The surface covered by the binder lay across the N-terminal helix and several β-strands of the target, an opacity protein-related protein from Gammaproteobacteria. The binder was a 70-residue miniprotein that met this surface with two helices.

Target sequence: MKTVISLLATSILFASSVQAETTQETMSNNQFGISFKSSDFGNDFNKDTSSDLKDIDEKFAMLGIHWGATKQLNEQQLTTRYVFLDYGNTEITLFDAYNKLVVERQLAILGVGQNIQHNFNDLFYVKAGAEIGLYHDELDVSVRSLSRADKNQSNTGALLAASVGAGIMFTEHWNLELGYKYQYLASNKFDGLDNVNFTKASQVFLGVNYNY

Starting binder sequence: SKHNGDDDAEERRRQARDNLVEWHEEDIEELEALLKALEDAGDPKYADIIAVVKMILDFFRGLLAIAKNL

Predicted complex (target, then binder):
Amino acid sequence: MKTVISLLATSILFASSVQAETTQETMSNNQFGISFKSSDFGNDFNKDTSSDLKDIDEKFAMLGIHWGATKQLNEQQLTTRYVFLDYGNTEITLFDAYNKLVVERQLAILGVGQNIQHNFNDLFYVKAGAEIGLYHDELDVSVRSLSRADKNQSNTGALLAASVGAGIMFTEHWNLELGYKYQYLASNKFDGLDNVNFTKASQVFLGVNYNY
Amino acid sequence: SKHNGDDDAEERRRQARDNLVEWHEEDIEELEALLKALEDAGDPKYADIIAVVKMILDFFRGLLAIAKNL
């Protein structure tokens, strides 16, 4: 509760600061975006093949939104400073001869970021950026035949990320972009899963932005 | 006197650096004012918010340092 409230309050203040930047000479644009993301935590599938959780990390989908302001840096380069919220929830049911294993993971990220965008022309651009924030990652593992295998664990911690992307400005307001983000979720570990990585993720994202 | 294309690219880089530094300095100044107001209130309920503001402030101070060296 307190951490979520603190992050929301900080995000509101950051958004207010971004709006205050819009009164200067060249018209500053605001940007709202939605992104679909696929996170890969890079776990080695050649490890213990009896691991019930190795498939969780391969296909973790997230949905993100962001909102911020864009400022022109020069004729070809823009910067956008934004607040963002990402959420993903995945449930996998596995069967063997004797067991039903249900694995559910929820990951939420709330943070701030900044990128620099380089426009090659009126259509194509590349961008690079960084983000910092807080994550909340919750893992539920259930095994029908073993009541003691039911686990609910959660971690809250700091996140740092770096990203690159490329896209098109297909109207004066709309961008479509595709990119890659590397994320570090500090101290994100789950009891009993010492050999599974939850701290470092490679993410591919596809986003649509509206500039106004 | 006359500049070639490399001089134009250098000028664009300088414009980006100067604008980015200015914007970061403005943002940091606002965050420092917010942090001071929260700390001056002295209410333990703000401890978590203070920690988050400090984290964000450190992040933008890092970005400012990078921008100054462009």

The binder's first helix ran past target Lys71, Leu73, Asn74, Thr79 and Arg81, a largely polar stretch. Its second helix reached target Leu7, Phe14, Val112, Ile132 and Leu160. Every structure and binding outcome here was computed, and nothing was measured. Each variant was built on, and compared with, the baseline, meaning the best design up to that point. Mutations always refer to the binder.

## Variant 1: Asp48→His/Met55→Leu

Asp48→His/Met55→Leu was predicted to be unfavorable for binding. Binder Asp48 had only grazed the start of the target helix, and histidine found no lasting contact. Binder Met55 had rested on target Ile132 and Gly133, whereas leucine scarcely reached Ile132, and the binder also lost contact with target Leu160 and Val112. The shorter, branched leucine may have fitted this patch poorly, although the two mutations were not separated.

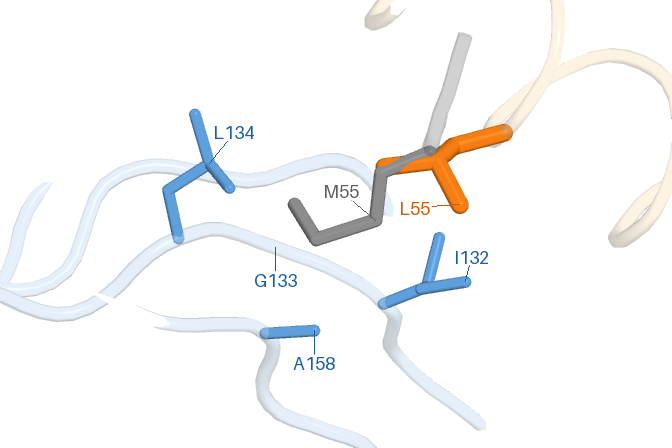
Met55→Leu is shown with the old side chain in gray, the new one in orange, and target Ile132, Gly133, Leu134 and Ala158 in blue. Throughout, dashed lines are the polar contacts of just the one model drawn; some don't hold up in repeat predictions, and the text doesn't count them.

## Variant 2: Val52→Leu

Once Val52→Leu was introduced, the design became a weaker binder in the prediction. Valine had sat against Leu7 and Thr10 of the target helix, while leucine met target Leu8 instead. Both side chains are hydrophobic, so the difference probably lay in how their shapes fitted the helix.

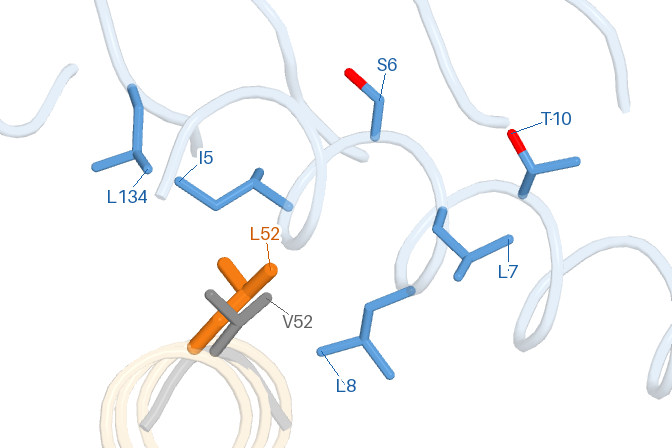
Val52→Leu is shown beside target Ser6, Leu7, Leu8 and Thr10.

## Variant 3: Met55→Gln

Relative to the baseline, Met55→Gln was expected to bind far worse. Methionine had covered target Ile132 and Gly133, but with glutamine the binder could not be placed reliably on the target. The two side chains have similar reach, which suggested that a polar amide was a poor match for this nonpolar patch.

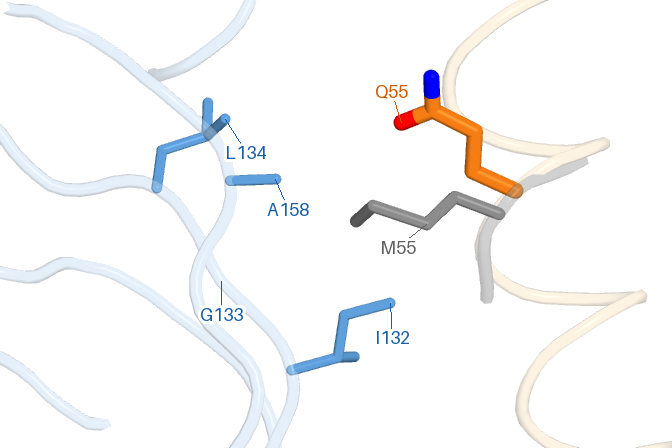
Met55→Gln is shown near target Ile132, Gly133 and Leu134.

## Variant 4: His24→Ser/Phe59→Lys

With His24→Ser/Phe59→Lys in place, the binder was modelled as holding the target far more loosely. Binder His24 had leaned on target Gln114, and binder Phe59 had spanned target Ala130, Glu131, Ile132 and Leu160. No dependable bound arrangement emerged for the variant. Trading an aromatic ring for a charge on a mostly hydrophobic surface was a plausible cause, though the serine may have contributed.

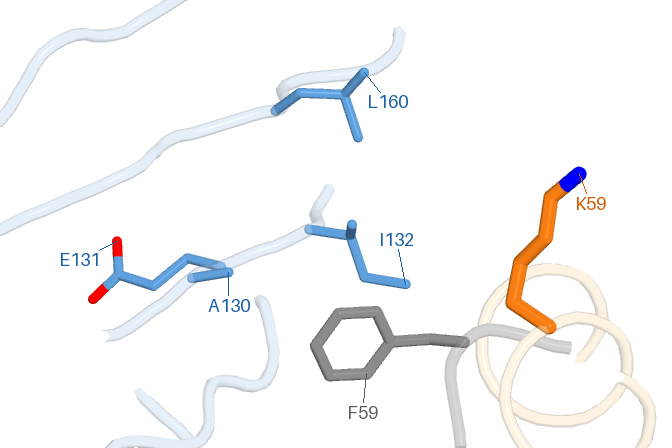
Phe59→Lys is shown with target Ala130, Glu131, Ile132 and Leu160.

## Variant 5: Asp48→Asn/Val52→Lys

For Asp48→Asn/Val52→Lys, predicted binding was greatly weakened, and the complex was too uncertain to show new contacts. Binder Asp48 had been peripheral, whereas binder Val52 had lain directly against target Leu7 and Thr10. Burying a lysine there would probably be costly, but neither mutation was tested alone.

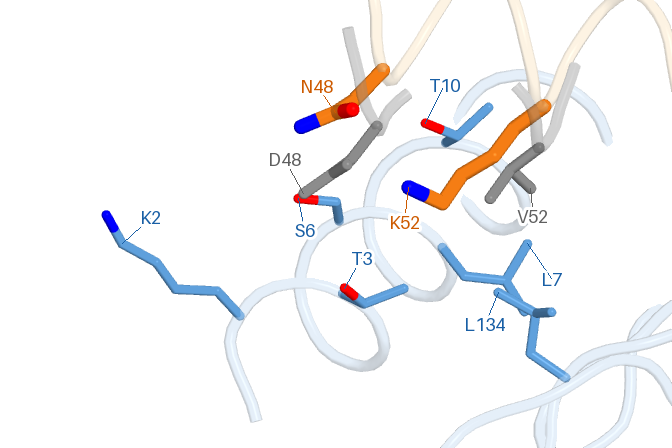
Val52→Lys and Asp48→Asn are shown near target Lys2, Thr3, Ser6, Leu7 and Thr10.

## Variant 6: Asp27→Gly

With Asp27→Gly, affinity for the target was predicted to increase. The aspartate had pressed against target Arg81 and formed a salt bridge with it, while glycine only brushed that residue. The contacts did not explain the gain, especially as glycine usually destabilizes a helix, but they showed that a modelled salt bridge could be dispensable. This variant replaced the starting design as the baseline.

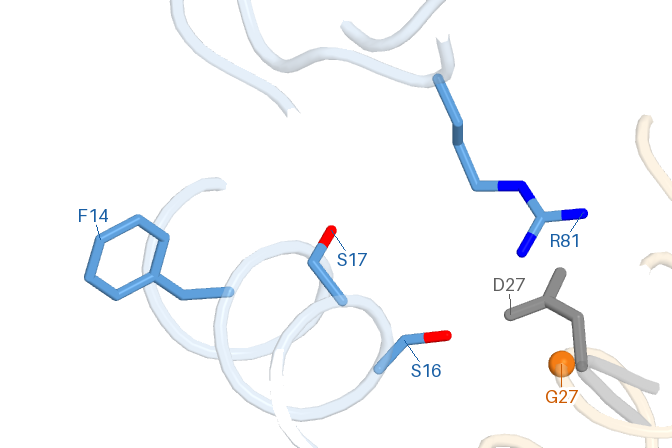
Asp27→Gly is shown with target Phe14, Ser16, Ser17 and Arg81.

## Variant 7: Trp23→Phe

The computed effect of Trp23→Phe on binding was neutral. Like tryptophan, phenylalanine lay against target Lys71, Thr79 and Arg81 and made a backbone hydrogen bond to Arg81. It exchanged target Ala69 for Gln114, and binder Glu22 gained a salt bridge to target Lys71. A smaller aromatic ring apparently sufficed, but the baseline kept tryptophan.

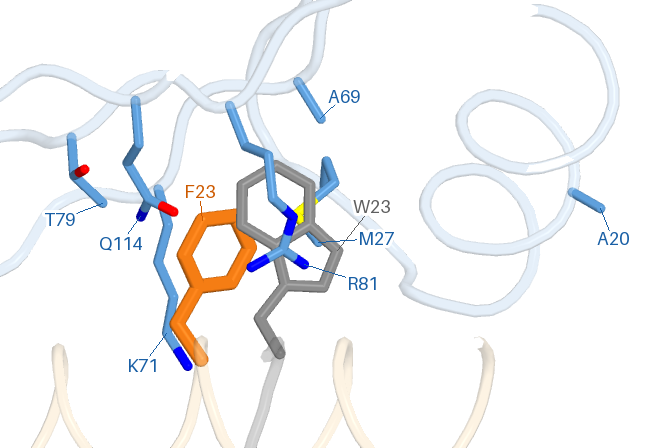
Trp23→Phe is shown among target Ala69, Lys71, Thr79, Arg81 and Gln114.

## Variant 8: Leu20→Ile/Glu30→Trp

Introducing Leu20→Ile/Glu30→Trp gave what was predicted to be a much weaker binder, with no trustworthy placement on the target. Binder Leu20 had nestled among target Leu73, Thr79 and Ile116, while binder Glu30 had just skimmed target Ala20. Either a β-branched side chain at the first site or a bulky ring at the second could have spoiled the fit.

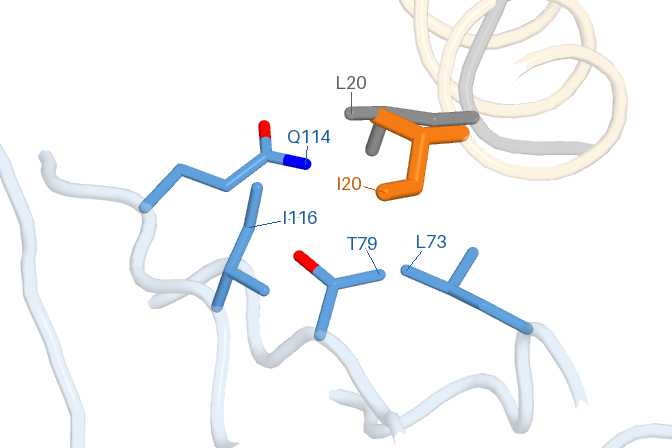
Leu20→Ile is shown near target Leu73, Thr79 and Ile116, with the variant laid onto the earlier design's pose.

## Variant 9: Leu20→Ala

Compared with the baseline, Leu20→Ala was predicted to bind far worse. Alanine lost leucine's contacts with target Thr79 and Ile116 and hardly reached Leu73. Because alanine suits helices well, the penalty most likely came from the missing hydrophobic bulk.

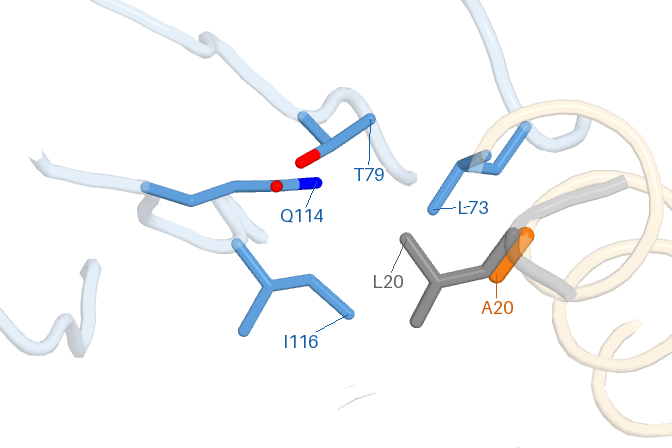
Leu20→Ala is shown with target Leu73, Thr79, Gln114 and Ile116.

## Variant 10: His24→Asp/Ile66→Ala

Once it carried His24→Asp/Ile66→Ala, the binder was expected to hold the target far more tightly. Aspartate kept the hydrogen bond that histidine had made to target Gln114, and binder position 66 had no persistent target contact before or after. Elsewhere, binder Trp23 gained a hydrogen bond to target Gln114, and binder Glu22 formed a salt bridge with target Lys71.

These new polar links may have outweighed two apparent costs: binder Gln15 left target Asn74, and binder Glu30 came close to the like charge of target Glu21. Neither mutation could be credited alone, and both joined Gly27 in the new baseline.

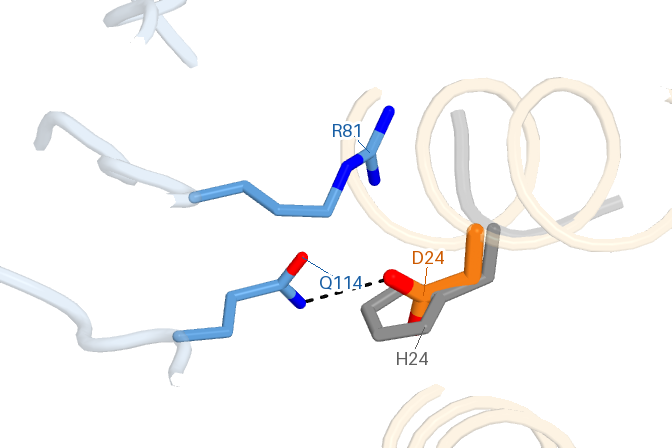
His24→Asp is shown beside target Arg81 and Gln114.

## Variant 11: Glu30→Ala/Ile49→Leu

For Glu30→Ala/Ile49→Leu, computed binding was unchanged. Binder Glu30 had touched target Ser17 and binder Ile49 had touched target Ser6, but neither replacement held a contact, and binder Val52 slipped off target Leu7. Relief of the repulsion from target Glu21 may have offset these losses, or the contacts may have mattered little. The pair was not carried forward.

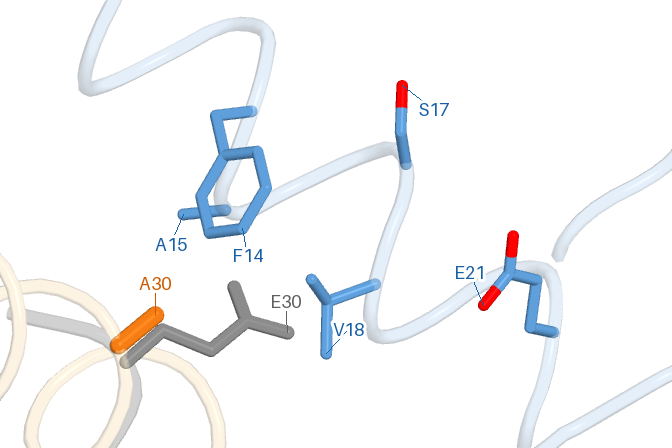
Glu30→Ala is shown near target Phe14, Ser17, Val18 and Glu21.

## Variant 12: Asn19→Leu

With Asn19→Leu, affinity was expected to decrease. Asparagine had both rested on target Leu73 and hydrogen-bonded to its backbone. Leucine kept the contact, but its side chain could not form that bond. The links from binder Glu22 to target Lys71 and from binder Trp23 to target Gln114 also disappeared, suggesting that asparagine helped to position the first helix.

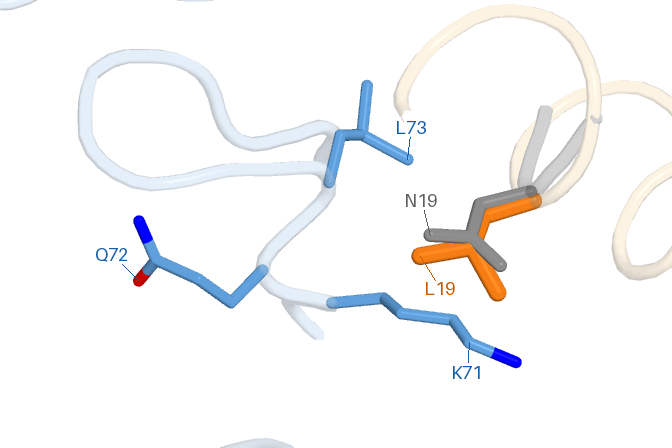
Asn19→Leu is shown alongside target Lys71, Gln72 and Leu73.

## Variant 13: Val52→Leu/Phe60→Arg

Val52→Leu/Phe60→Arg was strongly unfavorable for predicted binding. Binder Phe60 had bridged target Phe14, Arg81, Val112 and Gln114. Arginine hydrogen-bonded to Gln114, but it abandoned both hydrophobic partners and set a positive charge against Arg81. Binder position 52 shifted from target Leu7 to Thr10.

Although binder Phe59 picked up target Val112 and Gly113, the binder lost its Glu22 salt bridge, its Trp23 bond to target Gln114 and its Leu34 contact with target Leu13. Val52→Leu had already been harmful alone, so the arginine probably shared the blame.

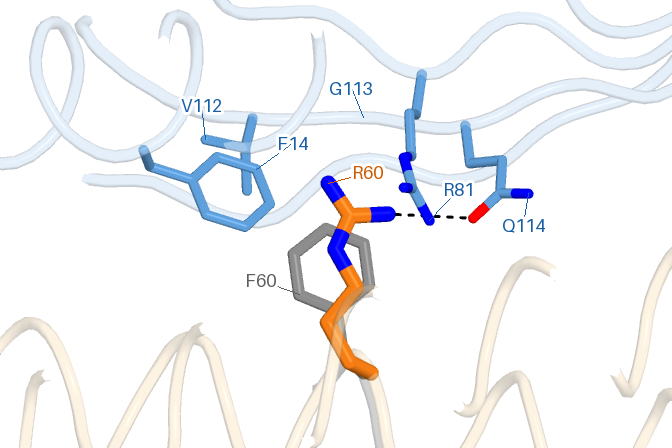
Phe60→Arg is shown among target Phe14, Arg81, Val112, Gly113 and Gln114.

## Variant 14: Asn19→Tyr

Asn19→Tyr made the design a weaker binder in the model. Tyrosine still lay on target Leu73 but lacked the hydrogen bond to its backbone. New contacts from binder Gln15 and Ala16 to target Asn74 and Leu73 did not compensate. Two quite different replacements had now lost the same bond and fared worse, which pointed to its importance.

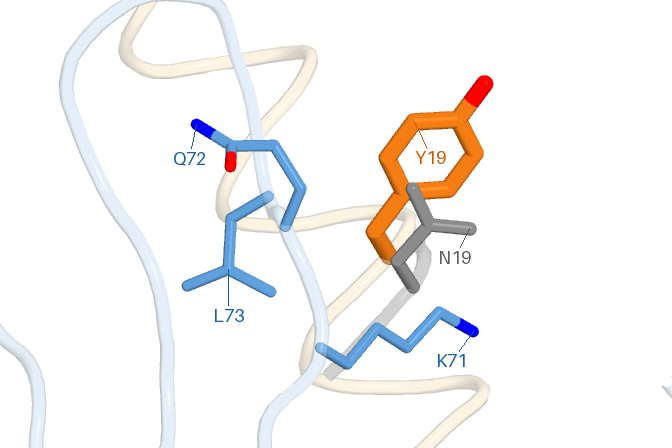
Asn19→Tyr is shown with target Lys71, Gln72 and Leu73.

## Variant 15: Trp23→Phe/Gly27→Glu

Relative to the baseline, Trp23→Phe/Gly27→Glu was predicted to bind about the same. Phenylalanine retained target Lys71, Thr79 and Arg81, lost Val18 and Ala69, and touched Gln114 without a hydrogen bond. Glutamate restored a salt bridge to target Arg81, which glycine had only grazed. Gains and losses may have cancelled, but again this salt bridge brought no evident advantage, and the baseline stood.

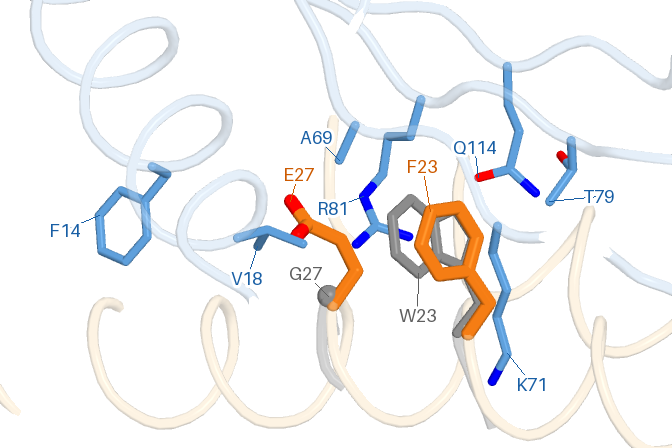
Trp23→Phe and Gly27→Glu are shown near target Phe14, Lys71, Thr79, Arg81 and Gln114.

## Variant 16: Phe59→Ala

With Phe59→Ala, the binder was computed to hold the target more loosely. The ring had covered target Ala130, Glu131, Ile132 and Leu160, of which alanine reached only Ile132. Neighboring binder Phe60 also lost target Val112 and Gln114, so the ring seemed to support packing beyond its own site.

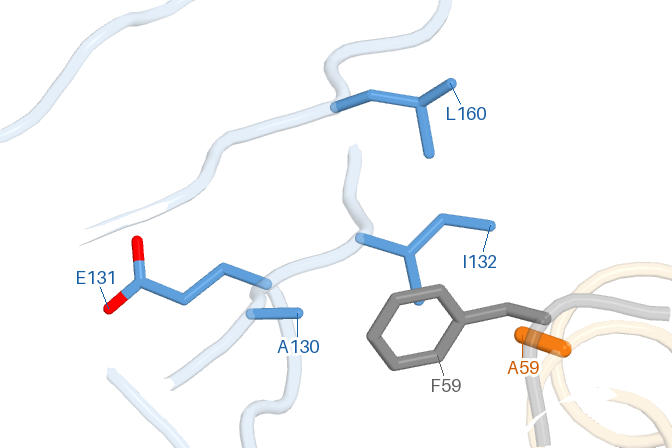
Phe59→Ala is shown beside target Ala130, Glu131, Ile132 and Leu160.

## Variant 17: Val52→His

Val52→His left predicted binding essentially unchanged. Histidine gave up valine's contact with target Leu7, but it reached target Thr3 and Leu134 and hydrogen-bonded to Ser6, while binder Gln15 regained target Asn74. This position could apparently accept a larger, polar side chain that found suitable partners. The baseline retained valine.

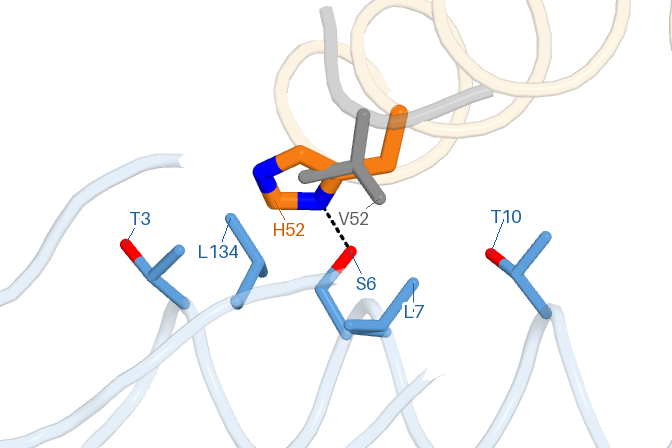
Val52→His is shown with target Thr3, Ser6, Leu7, Thr10 and Leu134.

## Variant 18: Arg12→Leu/Trp23→Leu

With Arg12→Leu/Trp23→Leu, affinity was predicted to fall sharply, and no reliable complex was obtained. Binder Arg12 had hydrogen-bonded to target Gln76 and, through its backbone, to Asn74. Binder Trp23 had filled a broad site around target Lys71, Thr79 and Arg81. Losing the polar side chain, the aromatic face or both could have accounted for the result.

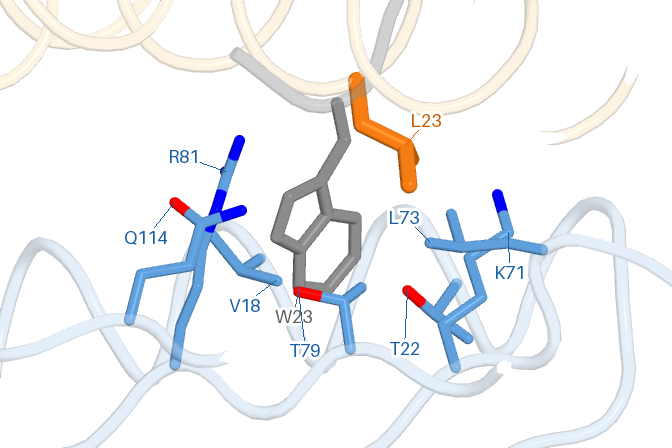
Trp23→Leu is shown among target Val18, Lys71, Thr79, Arg81 and Gln114.

## The resulting design

The best design carried His24→Asp/Asp27→Gly/Ile66→Ala. It was predicted to bind far better than the starting design, and its interface was modelled with confidence.

Final binder sequence: SKHNGDDDAEERRRQARDNLVEWDEEGIEELEALLKALEDAGDPKYADIIAVVKMILDFFRGLLAAAKNL

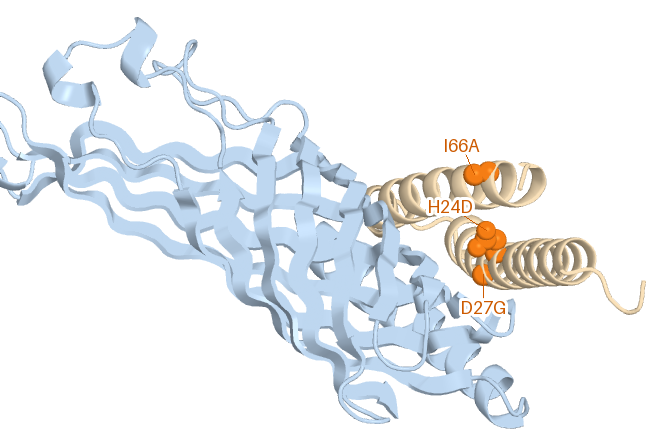
The whole final complex is shown with the target in pale blue, the binder in pale orange, and the side chains that differ from the start as orange spheres.

## What the target wanted

On the binder's first helix, the predictions favored asparagine at 19 to bond with the backbone of target Leu73, leucine at 20 to fill the neighboring hydrophobic site, and an aromatic ring at 23 against target Lys71, Thr79 and Arg81. They preferred glycine to aspartate at 27, and they rewarded aspartate at 24, facing target Gln114, when it came with alanine at 66.

On the second helix, they favored hydrophobic side chains of a suitable shape: methionine at 55 and phenylalanine at 59 around target Ile132, and probably phenylalanine at 60 between target Phe14 and Val112. Position 52 accepted valine or histidine, while 30 and 49 tolerated a joint change.

The predictions argued against shrinking binder positions 20 or 59, removing the hydrogen bond at 19, and placing leucine at 52 or glutamine at 55. Positive charges at 52, 59 or 60 and a nonaromatic residue at 23 also looked best avoided, although that evidence came only from paired mutations.